# Nanobody mutations against a halobacterial UspA domain protein

The target is a UspA domain protein from Halobacteria.

Target sequence: MYDSILLPTDGSENASEALSHAIEAANSYDADLHIVSVVDERVILAAAPEDKEEVREDLAAEANDAVEELTARATDAGLDVTAATPSGVPYREILSYADDEAVDLLVLGTHGRTGREKRLNLGSTTERVIKDGDRPVLVVDIS

Starting nanobody, numbered sequentially rather than by an antibody scheme: DVQLQASGGGSVQAGGSLRLSCVASQNPSSFHSVGWYRQVPGSQRERVALIRRDRAYYAGSVEGRFTISRDNAKNSIYLQMNNLKPEDSAVYYCRATLILPYWGQGTQVTVSS

Modelled complex:
């Protein structure tokens, strides 16, 4: 049913639970796994001019660390893994990546970095990916 | 380093056919995926066709009209485009992916009414 699965990550602890589900799905379908962490250009744009370079470096390092950790775990689980850290607006880059790679399943979490507010709503990136996308989404509800 | 050389573009009337070719610097089956993408000026580049794990994937707008294939002996990736429509006019790019994507230069396809 699924040949290629995309797991977007923000490096949070919620990503670890989402990864476990992505690994199970990929193994069940003999699918490859794509792990993507988007460097959010909006954060860089909002920074003071003298801070933009440092903020960009920090965000790039965070994205690389997140991808590296999850890629290592997925590879240890025996999966064929591809990784990327594109720059842009998260939901747009996730959808563009999924289109470009003919991804047929997305695995998303319900909360971002902090998960401070337990609402019935999904995180803003997850909501936009579901609303603007046209492929199956597995939402991992992290309480 | 991966190098890709695309060719085969040109002008054709609607209903016609073209075959695009892309010569790779290594065996196409050694890539994670190989594909063809197209771009109209001012728009985002979009996937036309992709081979991954011996399966082919097509954009809905070209399904049934276009066929992607590869010839490992010639290190080549092909796109056969039949029943061409004016909306198929674009610059076509071949792409190959190992861990990272590698792009060929574009080849222009122009379909006139």
């Amino acid at each position: 049913m699924y040949d290629s699965i995309l797991l977007p990550t923000d490096g949070s602890e919620n990503a670890s639970e989402a990864l476990s589900h992505a690994i199970e799905a990929a193994n069940s379908y003999d699918a490859d796994l794509h792990i993507v962490s988007v460097v959010d250009e909006r954060v860089i744009l909002a920074a003071a001019p003298e801070d933009k370079e440092e903020v960009r470096e920090d965000l790039a390092a965070e994205a690389n660390d997140a991808v590296e950790e999850l890629t290592a775990r997925a590879t240890d689980a025996g999966l064929d893994v591809t990784a990327a850290t594109p720059s842009g607006v998260p939901y747009r880059e996730i959808l563009s990546y999924a289109d470009d790679e003919a991804v047929d399943l997305l695995v998303l979490g319900t909360h971002g970095r902090t998960g401070r507010e337990k609402r019935l709503n999904l995180g803003s990136t997850t909501e936009r990916v579901i609303k603007d996308g046209d492929r199956p989404v597995l939402v991992v509800d992290i309480s | 380093d991966v190098q890709l050389q695309a060719s085969g573009g040109g002008s054709v009337q609607a209903g016609g056919s073209l075959r695009l070719s892309c010569v790779a610097s290594q065996n196409p089956s050694s890539f994670h995926s190989v594909g063809w993408y197209r771009q109209v000026p001012g728009s985002q580049r979009e996937r036309v066709a992709l081979i991954r794990r011996d399966r082919a994937y097509y954009a809905g707008s070209v399904e049934g009209r276009f066929t992607i294939s590869r010839d490992n002996a010639k290190n080549s990736i092909y796109l056969q485009m039949n029943n061409l429509k004016p909306e198929d006019s674009a610059v076509y790019y071949c792409r190959a992916t190992l861990i990272l994507p590698y792009w060929g230069q574009g080849t222009q396809v122009t379909v006139s009414s």

Every structure and effect on binding below is a computed prediction, not a measurement.

## CDR2 and its neighbours around target Asp3 and Glu101

The first mutant, R52Q+Y57F, is predicted to bind worse than the starting design, which remains the current lead. In CDR2, Arg52 forms a salt bridge with target Asp3 and hydrogen bonds to the backbone of target Glu101 and Ala102, while Tyr57 hydrogen bonds to the same aspartate. The mutant cannot be placed reliably, but losing the charge or the hydroxyl could matter.

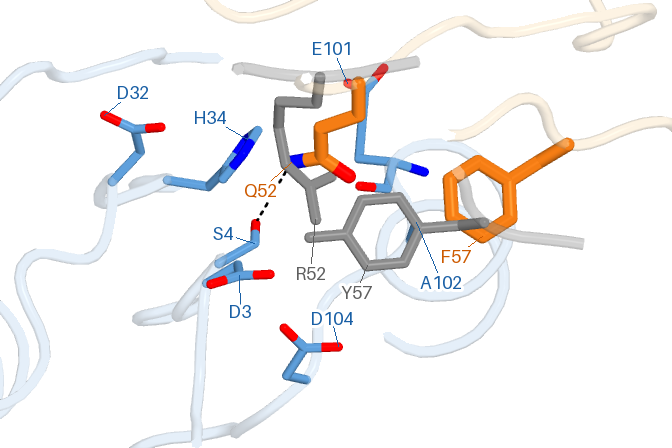
R52Q+Y57F near target Asp3, Glu101 and Ala102, with old side chains gray, new ones orange and target residues blue. Only one of the repeated predictions is pictured each time, with dashes for its possible hydrogen bonds; only those that persist from model to model count as bonds in the text.

L50Y+Y57L is inferior to the start by the score. Binder Leu50 rests against target Glu101, where tyrosine may be too bulky, and leucine at 57 cannot keep the hydrogen bond to target Asp3. No dependable structure emerges to test either idea.

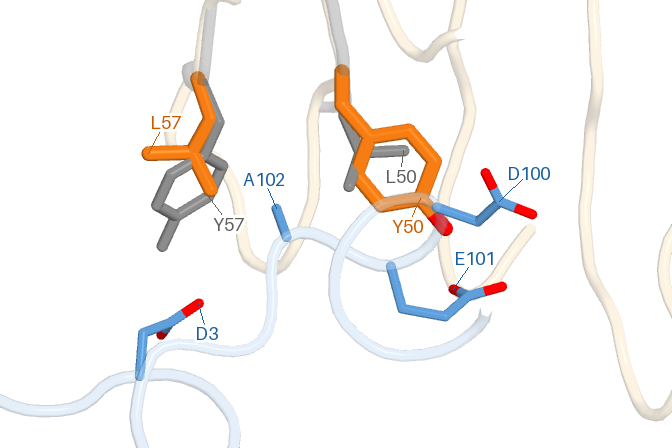
L50Y+Y57L overlaid on the earlier pose, beside target Asp3, Glu101 and Ala102.

With S33P+R55P+Y57L, predicted binding is worse and the placement uncertain. Binder Ser33 only grazes target Glu101, whereas Arg55 and Tyr57 both engage target Asp3. Besides removing those side chains, the mutant adds prolines that may distort CDR1 and CDR2.

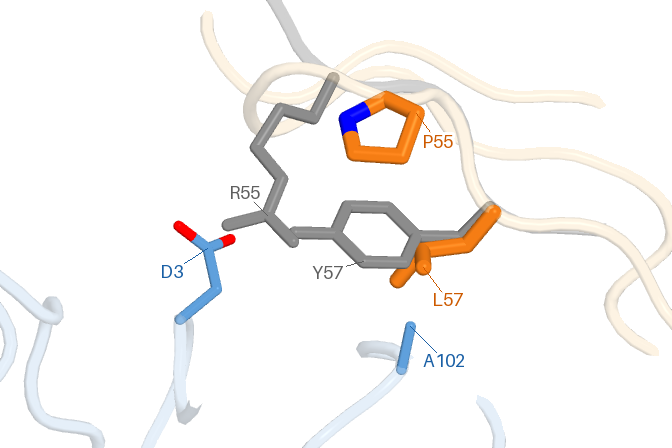
Y57L and R55P overlaid on the earlier pose, near target Asp3 and Ala102.

S33N+Y57W is predicted to bind worse than the current lead. Tryptophan keeps an aromatic ring where binder Tyr57 lies against target Ala102, but it is larger and lacks the hydroxyl that reaches target Asp3. A poor fit is plausible, though the new contacts are unresolved.

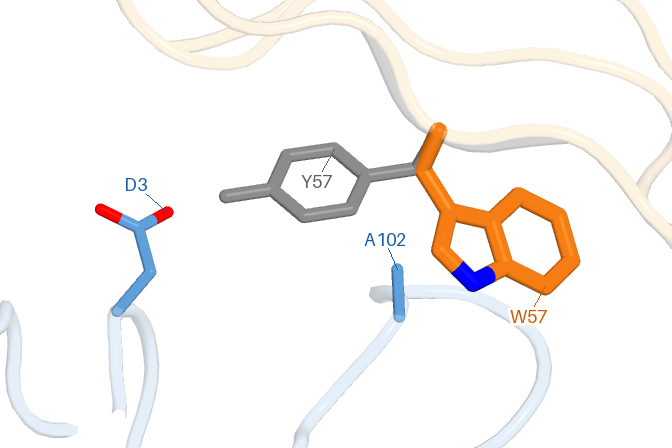
Y57W superimposed on the earlier pose, with target Asp3 and Ala102.

By the score, H32Y+R95K is inferior. Binder His32 hydrogen bonds to target Asp32 and Asp80, and Arg95 in CDR3 pairs with target Glu101. The mutations preserve a ring and a positive charge, so altered reach or bonding geometry may be responsible, but the mutant has no trustworthy pose.

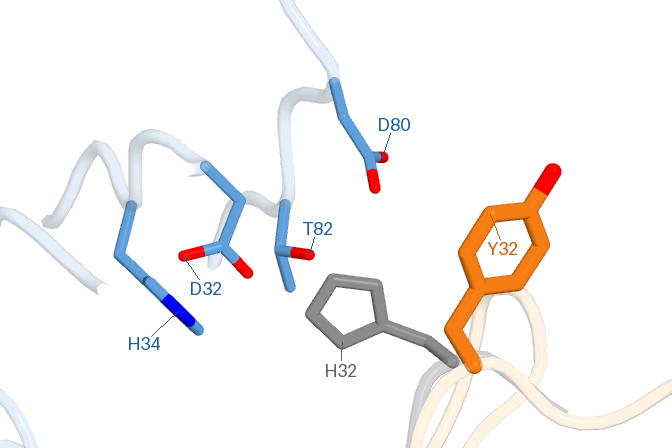
H32Y laid onto the earlier pose, near target Asp32, His34 and Asp80.

L50I+R53S is expected to bind worse. Serine cannot replace the salt bridge from binder Arg53 to target Asp30, and isoleucine moves the branch point of the side chain lying against target Glu101. Either could contribute, and the modelled complex is too uncertain to separate them.

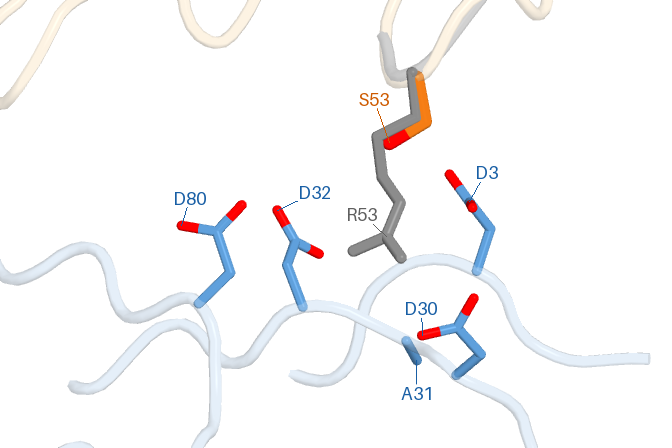
R53S overlaid on the earlier pose, beside target Asp30, Ala31 and Asp32.

The mutant S33I+R52K comes out inferior by the score, with no settled placement. Lysine keeps the charge of binder Arg52 but lacks its broad guanidinium group, which can bond to several acceptors at once. Isoleucine also puts hydrophobic bulk next to target Glu101, another possible cost.

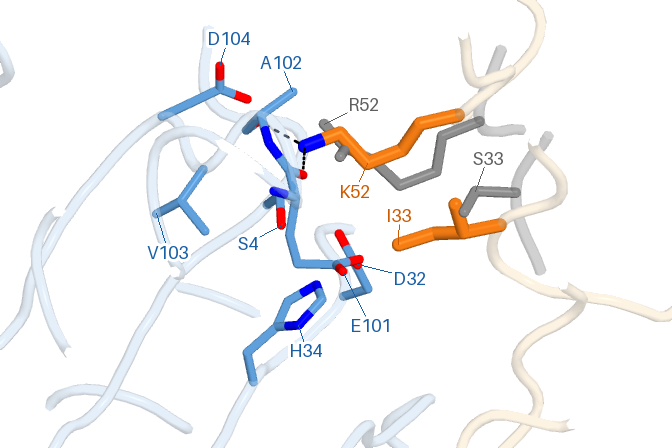
R52K and S33I with target Glu101, Ala102 and Asp104.

For R55F+Y57F, the prediction is worse binding, and the start is still the current lead. Neither phenylalanine can supply the salt bridge or hydrogen bond that the old residues offer target Asp3. That carboxylate may be left short of polar partners, although no reliable pose confirms it.

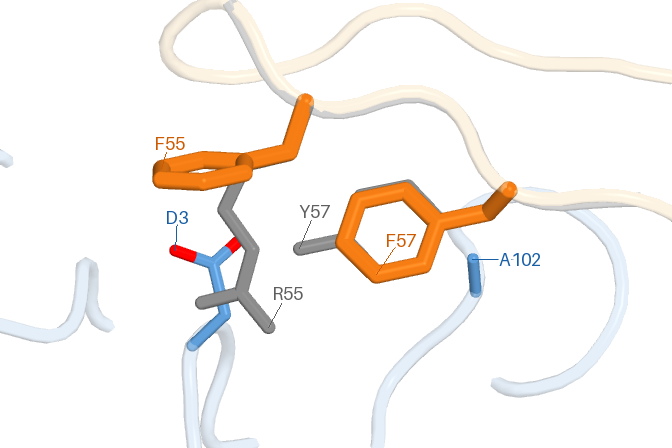
R55F+Y57F superimposed on the earlier pose, near target Asp3 and Ala102.

## Target Asp30, Asp32 and the strand at Thr82

R53K+L98A is predicted to bind better and becomes the current lead. Binder Lys53 retains the salt bridge and backbone hydrogen bond to target Asp30, giving up contact with target Ala31. Where binder Leu98 has no consistent partner, Ala98 hydrogen bonds through its backbone to target Thr82. Binder His32 also trades its bonds to target Asp32 and Asp80 for packing on Asp80 and Val81 and a bond to the Val81 backbone. The smaller alanine may let CDR3 approach the strand, though neither mutation is tested alone.

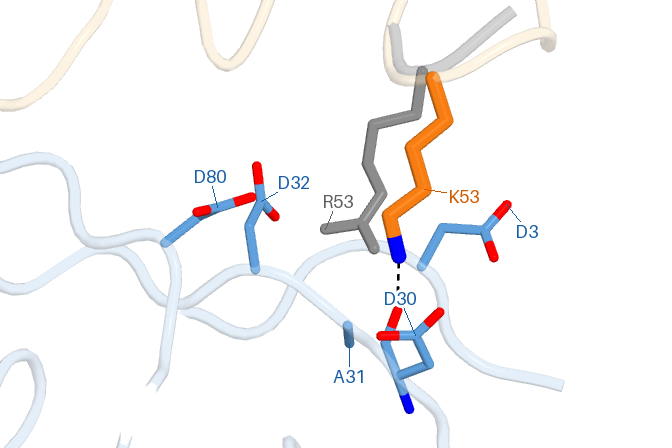
R53K beside target Asp30, Ala31 and Asp32.

H32I+K53R+I99S is superior by the score and takes over as the current lead, keeping Ala98. Binder Ile32 gives up histidine's hydrogen bonds and sits against target Asp32 and Asp80, while the restored Arg53 bridges target Asp30 and Asp32. Binder Ser99 makes the same backbone-to-backbone bond with target Ala83 as isoleucine does. Elsewhere, binder Ser33 gains a hydrogen bond to target Glu101, and Arg52 a salt bridge to target Asp104. This wider polar network may explain the gain, which belongs to the mutations jointly.

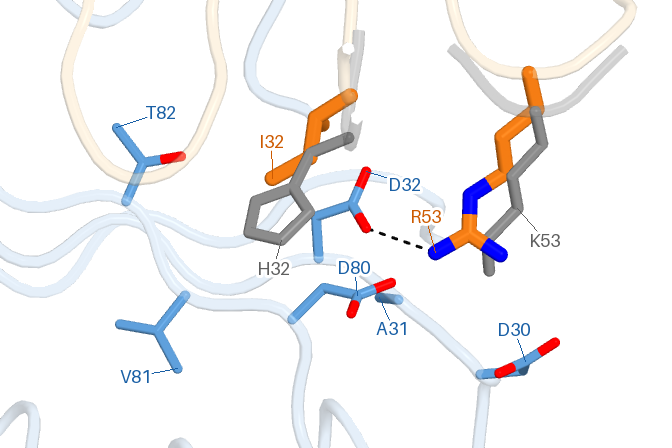
H32I and K53R with target Asp30, Asp32, Asp80 and Thr82.

Against this lead, R52K+P101F is predicted to bind worse. Binder Lys52 still bonds to the backbone of target Glu101 and Ala102 and adds a bond to target Ser4, but loses the Asp104 salt bridge. Binder Phe101 lies against target Thr82, Tyr97 and Glu101, replacing proline's contact with Ala84. The links from binder Ser33 to target Glu101 and binder Arg53 to target Asp32 also vanish, suggesting that the new packing does not repay the polar losses.

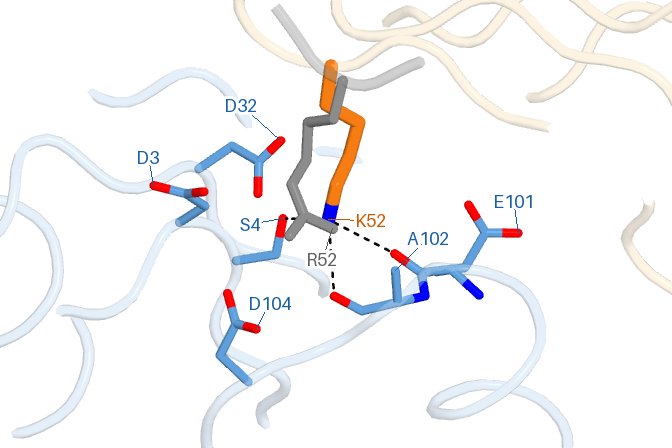
R52K among target Ser4, Glu101, Ala102 and Asp104.

L50F+L100D is far inferior by the score. Binder Leu50 only brushes target residues 100 to 102, and binder Leu100 skims target Thr82 and Ala83, so the old contacts hardly explain the drop. Crowding by phenylalanine or repulsion of aspartate by this acidic surface is possible, but no credible pose emerges.

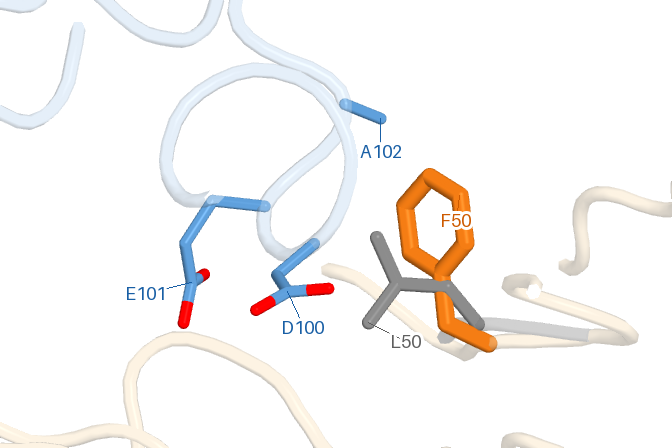
L50F laid onto the earlier pose, near target Asp100, Glu101 and Ala102.

Predicted binding is much worse for I32N+P101E. Binder Asn32 loses isoleucine's packing on target Asp32 and Asp80, and the glutamate replacing binder Pro101 lands close to the target's own Glu101. The nanobody shifts, separating its Ser33 from target Glu101 and its Arg52 from target Asp104. Charge repulsion is a likely contributor.

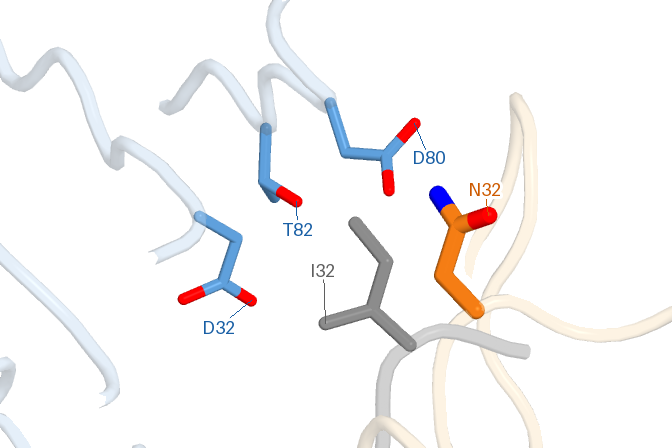
I32N beside target Asp32, Asp80 and Thr82.

A56L+S99P is predicted to bind far worse and cannot be positioned with confidence. Binder Ala56 has no lasting target contact, but Ser99 pairs its backbone with that of target Ala83. Proline lacks an amide hydrogen and restricts the backbone, so it may break this pairing, although an effect of Leu56 is not excluded.

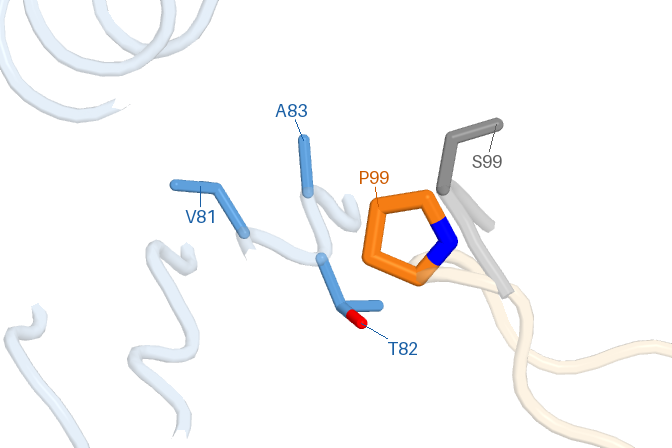
S99P overlaid on the earlier pose, along target Val81, Thr82 and Ala83.

## Binder arginines and the target's carboxylates

By the score, R52K+R53M is greatly inferior to the current lead. Methionine cannot form the salt bridges of binder Arg53 to target Asp30 and Asp32, and lysine at 52 may again miss target Asp104. These losses could compound, though the mutant's own contacts are uncertain.

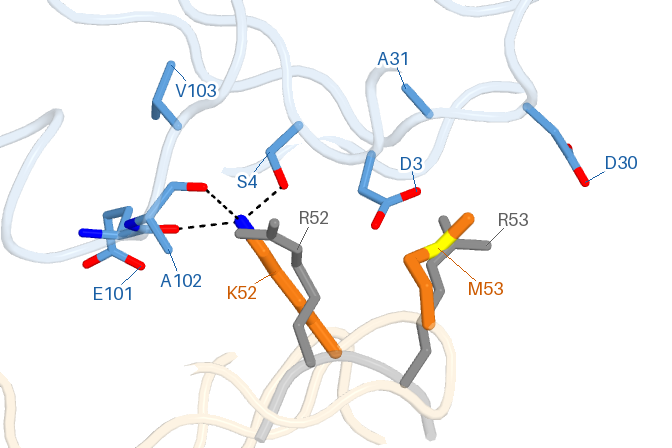
R52K+R53M near target Asp3, Asp30, Glu101 and Ala102.

R55E+L100I is predicted to bind better, and both mutations join the current lead. Binder Glu55 has no stable target contact, so the old salt bridge to target Asp3 goes, but binder Arg53 takes up Asp3 in place of its bridge to Asp30. Binder Ile100, like leucine, only skims target Thr82 and Ala83. Removing one of several clustered arginines may let the others settle more favorably, but the contacts do not clearly explain the gain.

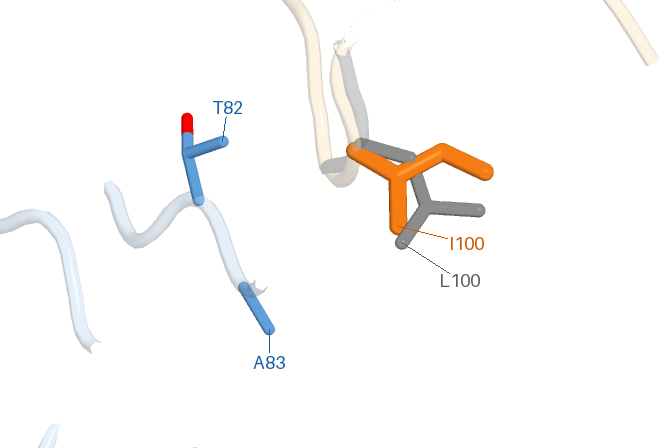
L100I next to target Thr82 and Ala83.

R52N+R95M is far inferior by the score, leaving the current lead unchanged. Binder Arg52 pairs with target Asp104 and bonds to the nearby backbone, while binder Arg95 bridges target Asp100 and Glu101. Both replacements are neutral, which probably undermines recognition of this acidic stretch, and no convincing pose is found.

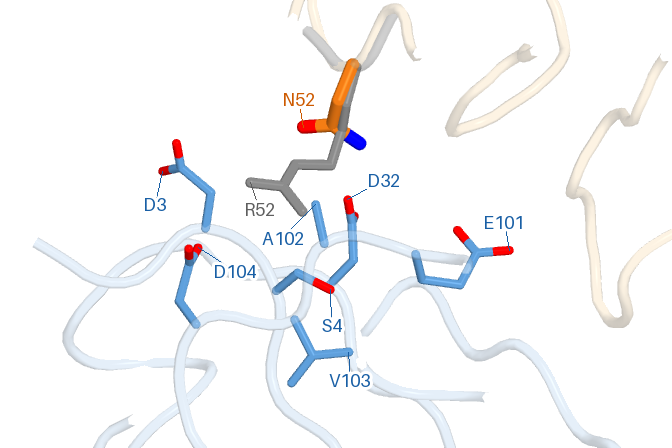
R52N superimposed on the earlier pose, with target Glu101, Ala102 and Asp104.

## The interface as a whole

The best design is H32I+R55E+L98A+I99S+L100I. It is predicted to bind far better than the start, with moderate confidence in its modelled interface.

Final sequence: DVQLQASGGGSVQAGGSLRLSCVASQNPSSFISVGWYRQVPGSQRERVALIRRDEAYYAGSVEGRFTISRDNAKNSIYLQMNNLKPEDSAVYYCRATASIPYWGQGTQVTVSS

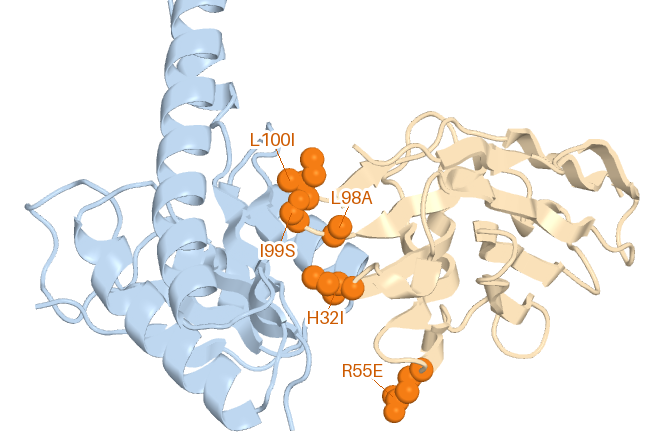
The final complex, with the target pale blue, the binder pale orange and side chains that differ from the start as orange spheres.

The predictions favor a binder that meets this acidic surface with well-placed arginines. Binder Arg52 reaches target Asp104 and the backbone of Glu101 and Ala102, Arg53 pairs with target Asp3 and Asp32, and Arg95 with target Asp100 and Glu101. Framework Arg45 and Arg47 add salt bridges to target Asp100 and Asp99, respectively. Small hydroxyl residues at binder positions 33 and 97 bond to target Glu101, and binder Tyr37 bonds to the backbone of target Asp100.

Along the target strand from Thr82 to Ala84, the favored CDR3 uses backbone hydrogen bonds from Ala98 and Ser99, followed by an aliphatic residue at 100 and proline at 101. Isoleucine suits binder position 32, lysine is tolerated at 53, and position 55 need not be positive.

Because mutations are always combined, advice on any single position is an inference. Within that limit, the predictions favor keeping the binder's Leu50, Arg52, Tyr57 and Arg95, and avoiding a neutral residue at 53, proline at 99, and acidic side chains at 100 or 101.